# Designing a minibinder for a Treponema leucine-rich repeat protein

A helical tryptophan sits amid the site considered here, on a leucine-rich repeat domain-containing protein from Treponema socranskii. The binder has 71 residues and three helices. All structures and outcomes come from prediction, and real binding may differ.

Target: MRNRDTIQNWCNISFEGPDANPLKYGHRLYIGKKVNWNEWSYEPVTEPEVPILHTYKHYVFYGANFSKVTFAADSKVISDYTFAECKELTKVTIPLSMKTIGQSAFSNCTKLTTIEFEGTSAEWNGIKKAKEWNMGIPATAVKCLGDNVDVQL

Starting binder: QYLSPAEVDALMRRVLAEEGASPEDVQEVVDFFNKIVPPDDPDYKPTPDQVTKSARALLRGHLEEKRREQQ

A model of the two together, with the target as the first chain:
Amino acid sequence: MRNRDTIQNWCNISFEGPDANPLKYGHRLYIGKKVNWNEWSYEPVTEPEVPILHTYKHYVFYGANFSKVTFAADSKVISDYTFAECKELTKVTIPLSMKTIGQSAFSNCTKLTTIEFEGTSAEWNGIKKAKEWNMGIPATAVKCLGDNVDVQL
Amino acid sequence: QYLSPAEVDALMRRVLAEEGASPEDVQEVVDFFNKIVPPDDPDYKPTPDQVTKSARALLRGHLEEKRREQQ
Repeated sequence: MRNRDTIQNWCNISFEGPDANPLKYGHRLYIGKKVNWNEWSYEPVTEPEVPILHTYKHYVFYGANFSKVTFAADSKVISDYTFAECKELTKVTIPLSMKTIGQSAFSNCTKLTTIEFEGTSAEWNGIKKAKEWNMGIPATAVKCLGDNVDVQL
Repeated sequence: QYLSPAEVDALMRRVLAEEGASPEDVQEVVDFFNKIVPPDDPDYKPTPDQVTKSARALLRGHLEEKRREQQ
């Protein structure tokens, strides 16, 4: 397994609920590399470009300590609870390709003040947004960069 | 009641074996877990039930990925 695939493989895990995800309790996601027989080097991940997510893979970053999130090109879905309880998350940039934001995807991201969308306000309004996707966040608008229109939440 | 890092490792290996994982699969799952969650992370203080749930999820994901790689 190549190291570049590690985060993608994490996103392929089927968590039965948030308790199965160790990020709920530890919050810190790392990329570890063996540097010799008994030594690991750990690099924290706080501003990821999130790889392609899958509709059925929920909770994959539940409670993570990310400060800022962007997405891989052609990302079409943010699955249910993906960033729920990300208490350090301040900014998310949602790509033009996005089609669906899942249930409670950003619930209780209590520092999330800035949501940018790379398309127009009309394209933002066309994204399917499931129940409670934005519950408990401080952001009051989405900045749509394609037409410089803020969509009120 | 929270587990120490050594207790997490031992419990995870035991659960994976009980789920039928080969010794090779056990080691691969543990190595993958250790890439993402350092054993000495001071904030990672799981209960036995949480470790058990994590181990099962990780094993299922590992076996699914091996199946795809064989395609």

Each variant is built from, and compared with, the running best, initially the starting binder. Changes are always in the binder.

## Helix 3 and the preceding loop

Problem: What does L58I do in helix 3?

Solution: Predicted binding is unchanged, so leucine stays. Leucine grazes target W10 and I13, and its isomer grazes only I13, apparently a minor difference.

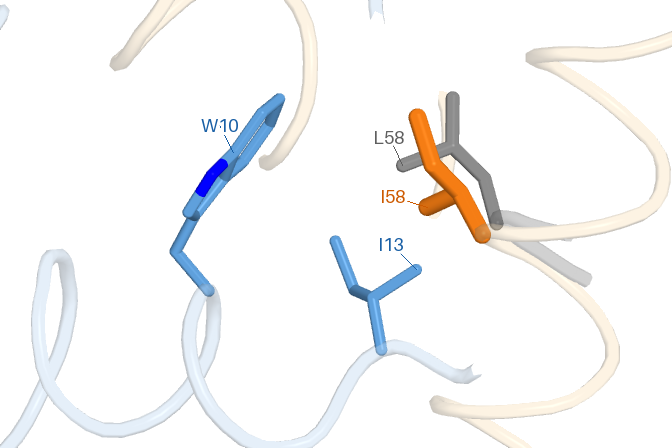
L58I near target W10 and I13, with the old side chain gray, the new orange and target residues blue. Dashes in these pictures mark polar contacts in a single prediction; some don't hold up in repeat predictions, and the text doesn't count them.

Problem: How do N34G, D41Y, S54R and E64A fare together?

Solution: Computed binding drops sharply, and the binder cannot be reliably placed. The original residues bond to target Y42, R28, A20 and K57, respectively, but no single change can be blamed.

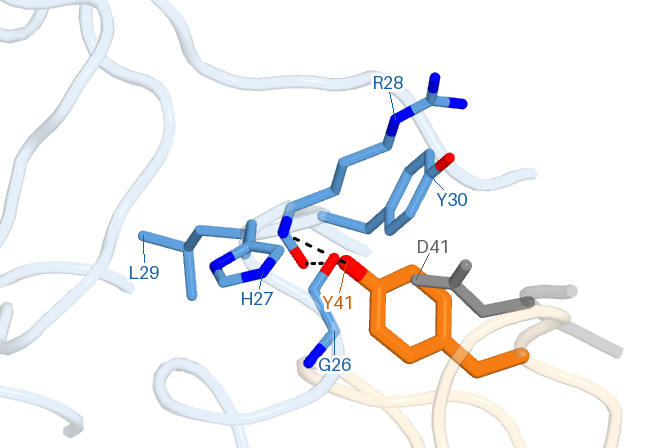
D41Y beside target R28 and Y30.

Problem: Does reversing a helix 3 charge with E65K matter?

Solution: Predicted binding holds level, and glutamate stays. Lysine rests against target N9, which glutamate only brushes, while binder K53 loses its salt bridge to target D19.

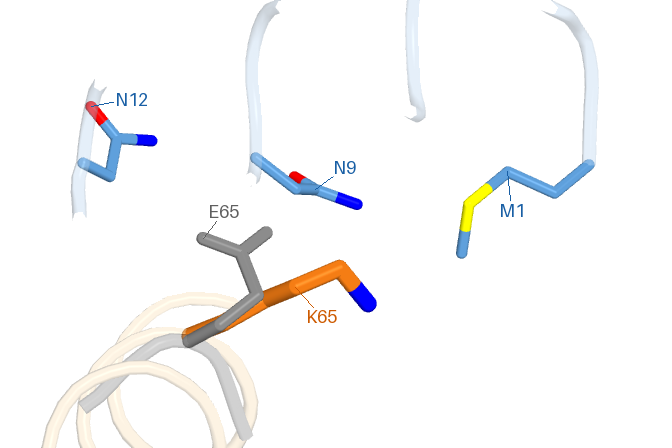
E65K near target M1, N9 and N12.

## Helices 2 and 3

Problem: What follows from shortening a helix 2 side chain with I36V?

Solution: A large predicted gain makes this the running best. Valine loses contact with target T6 but keeps W10, L29 and the backbone hydrogen bond to Y30. Binder L58 now meets target I13 more fully, so the smaller residue may let the binder seat better.

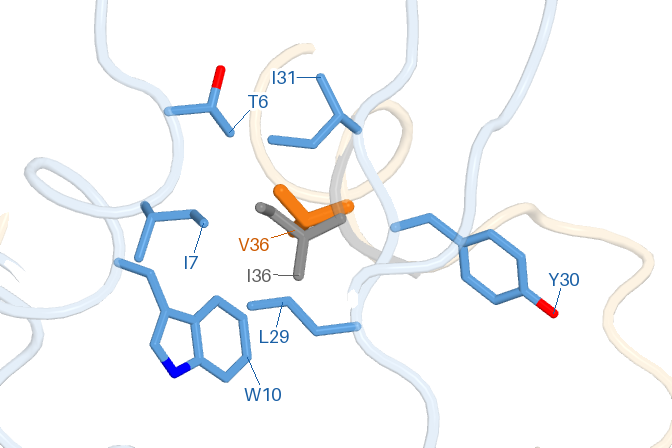
I36V among target T6, W10, L29 and Y30.

Problem: What happens with A57F in helix 3?

Solution: Predicted binding is greatly reduced, with no dependable binding pose. Alanine lies against target F15, probably leaving too little room for a ring.

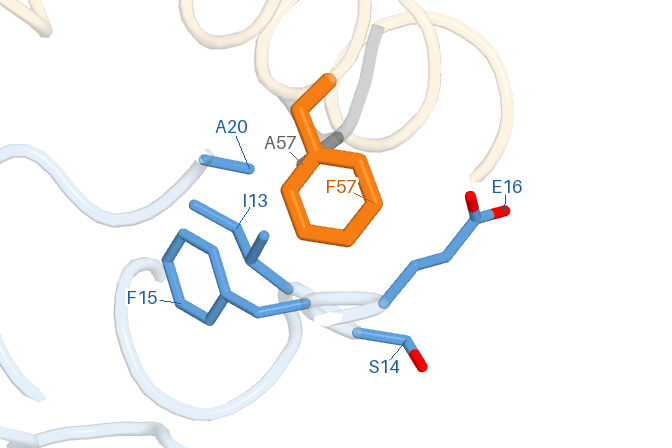
A57F beside target F15.

Problem: What about P38A, A57G, R60P and E64K together?

Solution: Computed binding falls steeply. In that order, the changes give up contact with target Y42, contact with F15, and salt bridges to E16 and K57. Glycine and proline may also destabilize helix 3.

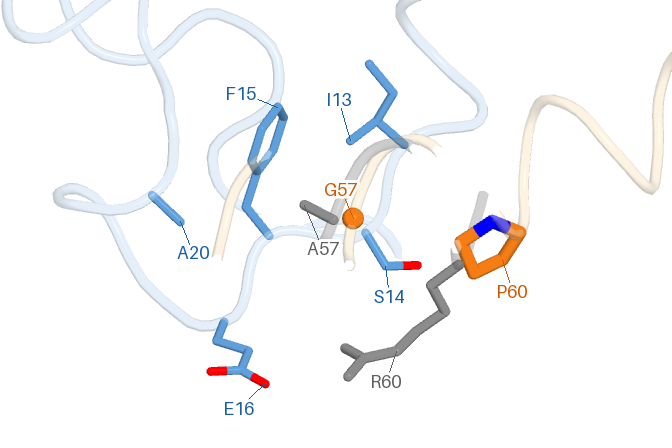
A57G and R60P near target S14, F15 and E16.

Problem: How does V36I fare alongside R60Y, E64P and E65D?

Solution: The predicted loss is large, and the binder's position becomes uncertain. This reverses the earlier gain at 36, removes the charges pairing with target E16 and K57, and puts proline in a helix; any could contribute.

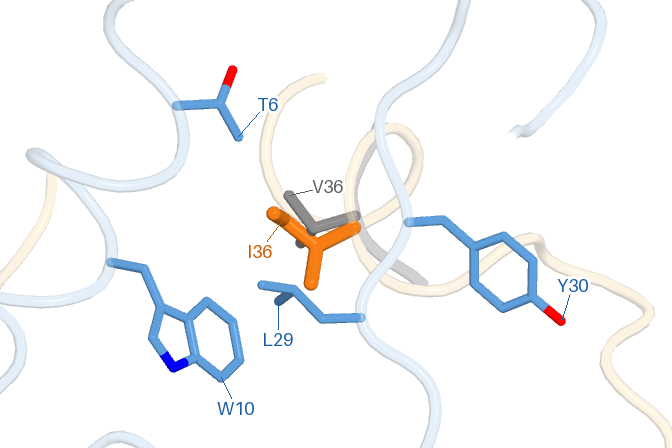
V36I among target T6, W10, L29 and Y30.

## The loop and its flanking helices

Problem: What comes of E28Y and F33L in helix 2, with D41E and D43E in the loop?

Solution: Predicted binding is about the same, and none is kept. Both loop glutamates pair with target R28, binder L33 retains target P22, and binder Y28 skims target N9. Lost contacts elsewhere, including binder V37 with target P22, may offset the additions.

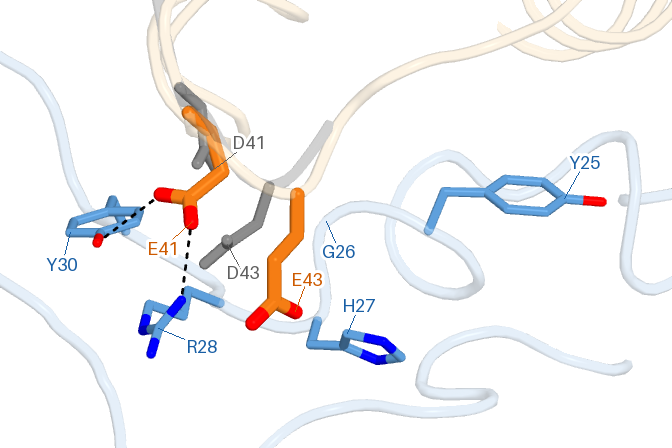
D43E and D41E around target R28 and Y30.

Problem: What does F32L do in helix 2?

Solution: Computed binding goes far down, leaving no trustworthy pose. Phenylalanine covers target M1, N9 and W10; in this background, leucine seems a poor substitute.

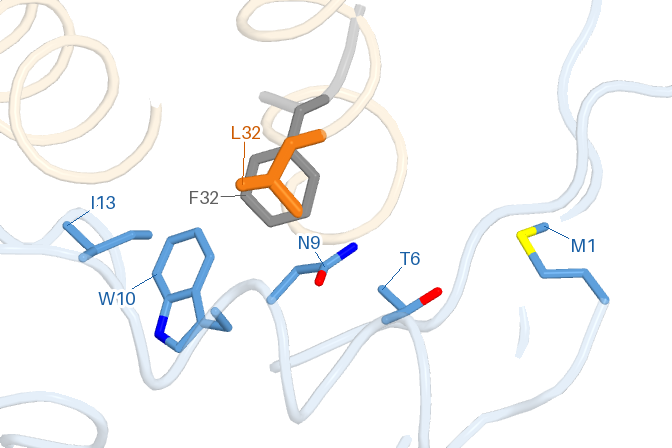
F32L near target M1, N9 and W10.

Problem: And A57L, a branched side chain in helix 3?

Solution: This variant is predicted to bind much more weakly, and cannot be placed with confidence. Like phenylalanine, leucine probably crowds the space beside target F15.

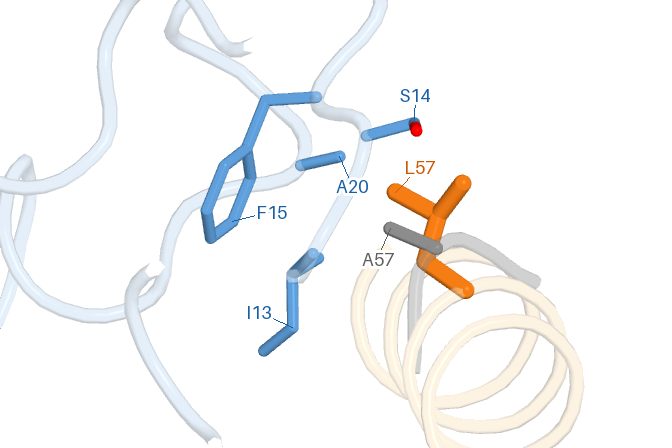
A57L beside target F15 and A20.

Problem: How does adding a charge with L58E play out?

Solution: Predicted binding is reduced. Glutamate trades contact with target I13 for a salt bridge to R2, and binder N34 loses its bond to target Y42. A hydrophobic side chain seems better suited here.

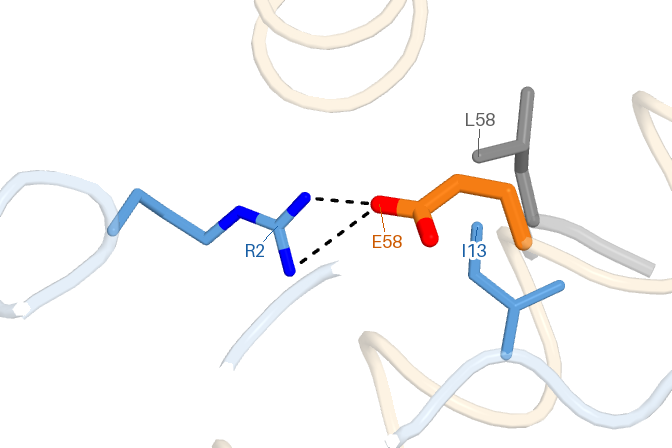
L58E with target R2 and I13.

## Helix 1 and the binding face

Problem: What is the effect of V8T in helix 1?

Solution: Computed binding goes up, giving a new running best. Neither residue touches the target consistently, so contacts do not explain the gain.

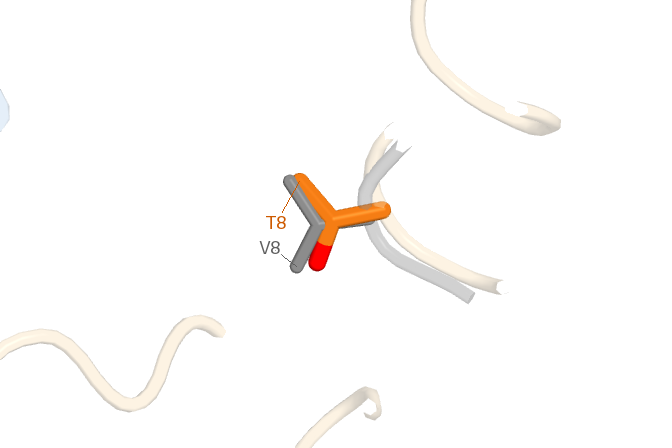
V8T, with no target residue close enough to draw.

Problem: What do F32N and K35R in helix 2 do with Q50R and R60M in helix 3?

Solution: Predicted binding is improved, and all four carry forward. Binder R35 loses lysine's hydrogen bond to target T6 but reaches M1, and binder R50 and Y44 both lie against target Y25. Binder M60 keeps target S14 without the E16 salt bridge. Asparagine at 32 only grazes target N9, so the ring is dispensable in this combination; the contacts do not say why F32L fares so differently.

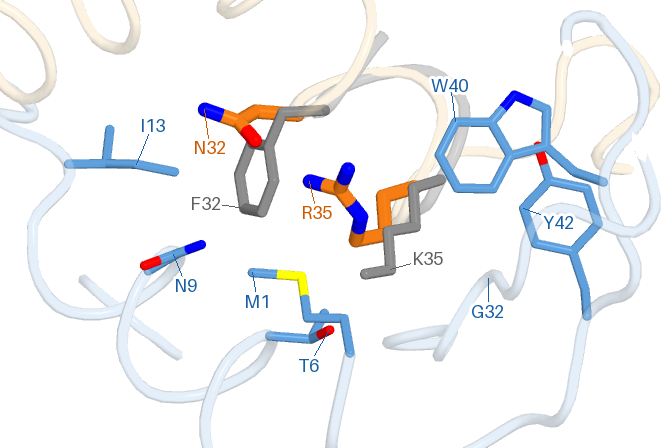
K35R and F32N near target M1, T6, N9 and W40.

Problem: Where do F33L, D41S, L58I and E65P lead?

Solution: Together they bring a predicted loss. Binder L33 reaches target W10 and binder I58 retains target I13, but serine and proline abandon target Y30 and N12, respectively. Proline may disturb helix 3, though its effect is not isolated.

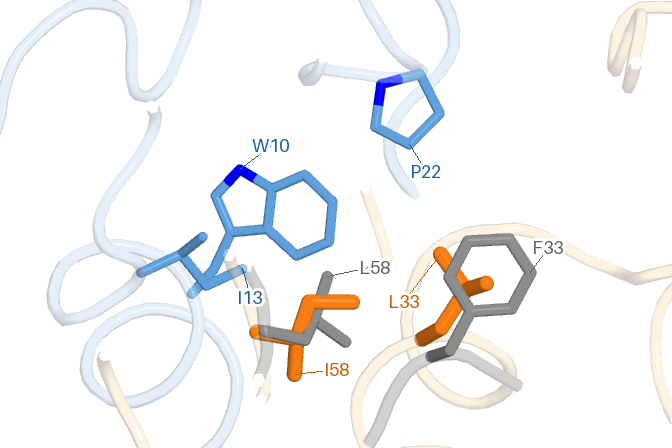
F33L and L58I near target W10, I13 and P22.

## Around target P22 and Y25

Problem: What does P46A do in the loop?

Solution: Computed binding goes down sharply. Neither residue has a lasting target contact, yet the binder shifts, breaking backbone bonds from its N34 and R35 to target Y42 and G32. Proline's rigidity may hold the loop in shape.

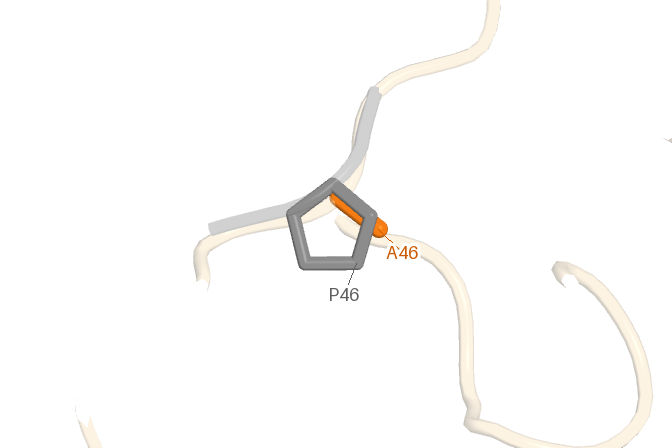
P46A, with the old binder overlaid on the new pose and no target residue close enough to draw.

Problem: What if R50Q restores the original helix 3 residue?

Solution: Predicted binding is much reduced, showing that arginine matters in this background. Glutamine still touches target Y25, but binder Y44 no longer does. Arginine's long, flat, charged side chain may organize this aromatic patch better.

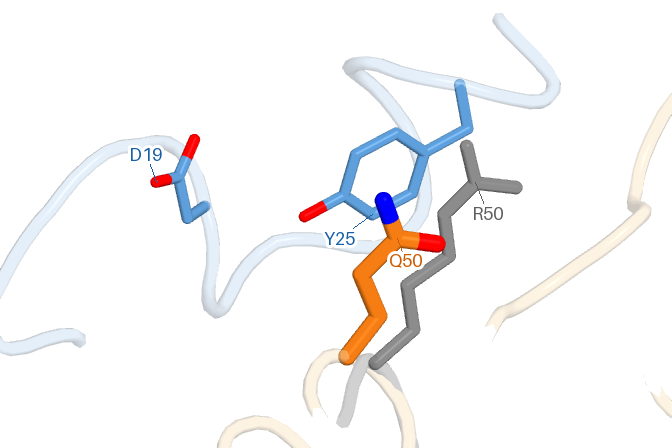
R50Q near target D19 and Y25.

Problem: What does adding a hydroxyl with F33Y do in helix 2?

Solution: The variant is predicted to bind more weakly. Tyrosine meets target P22 more fully, but the binder moves, losing its N34 bond to target Y42 and its R35 contacts with target M1 and T6. New salt bridges to target R4 and D5 apparently do not compensate.

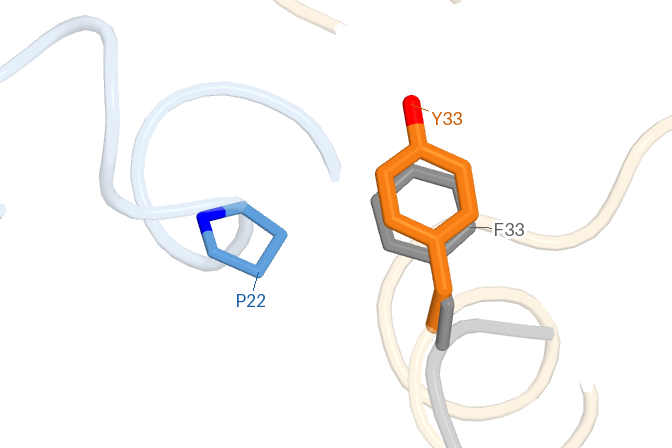
F33Y beside target P22, with the old binder overlaid on the new pose.

Problem: How does S54D fare in helix 3?

Solution: There is a large predicted loss, and no reliable pose emerges. Serine hydrogen-bonds to the backbone of target A20. Aspartate is bulkier, cannot donate such a bond, and may be repelled by target D19.

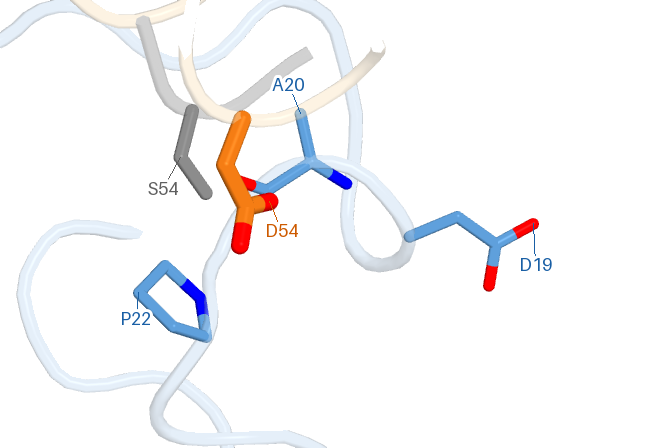
S54D near target D19, A20 and P22.

## What the target wants

The best design overall carries V8T, F32N, K35R, I36V, Q50R and R60M. It is predicted to bind much more tightly than the start, with a confidently modelled interface.

Final binder: QYLSPAETDALMRRVLAEEGASPEDVQEVVDNFNRVVPPDDPDYKPTPDRVTKSARALLMGHLEEKRREQQ

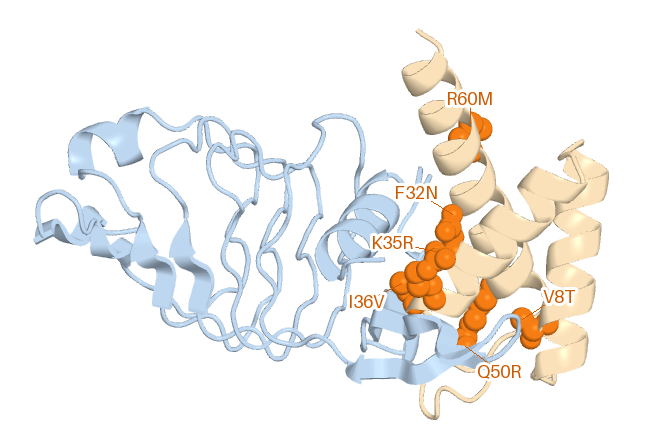
The final complex, with the target pale blue, the binder pale orange and changed side chains as orange spheres.

In binder helix 2, the predictions favor valine over isoleucine at 36, against target W10 and L29, with backbone bonds from 34 and 35 to target Y42 and G32. In the loop, they favor proline at 46; the modelled interface also sets binder P38 against target Y30 and Y42, and binder D43 opposite target R28.

In helix 3, they favor arginine at 50 beside target Y25, serine at 54 for the target A20 backbone, alanine at 57 against target F15, and a hydrophobic residue at 58 for target I13. Binder K53 and E64 pair with target D19 and K57. Away from the interface, threonine is preferred to valine at binder position 8.

The predictions disfavor bulk at binder position 57, acids at 54 or 58, tyrosine at 33 and, where tested, leucine at 32. Prolines in helix 3 are suspect, though tried only alongside other changes.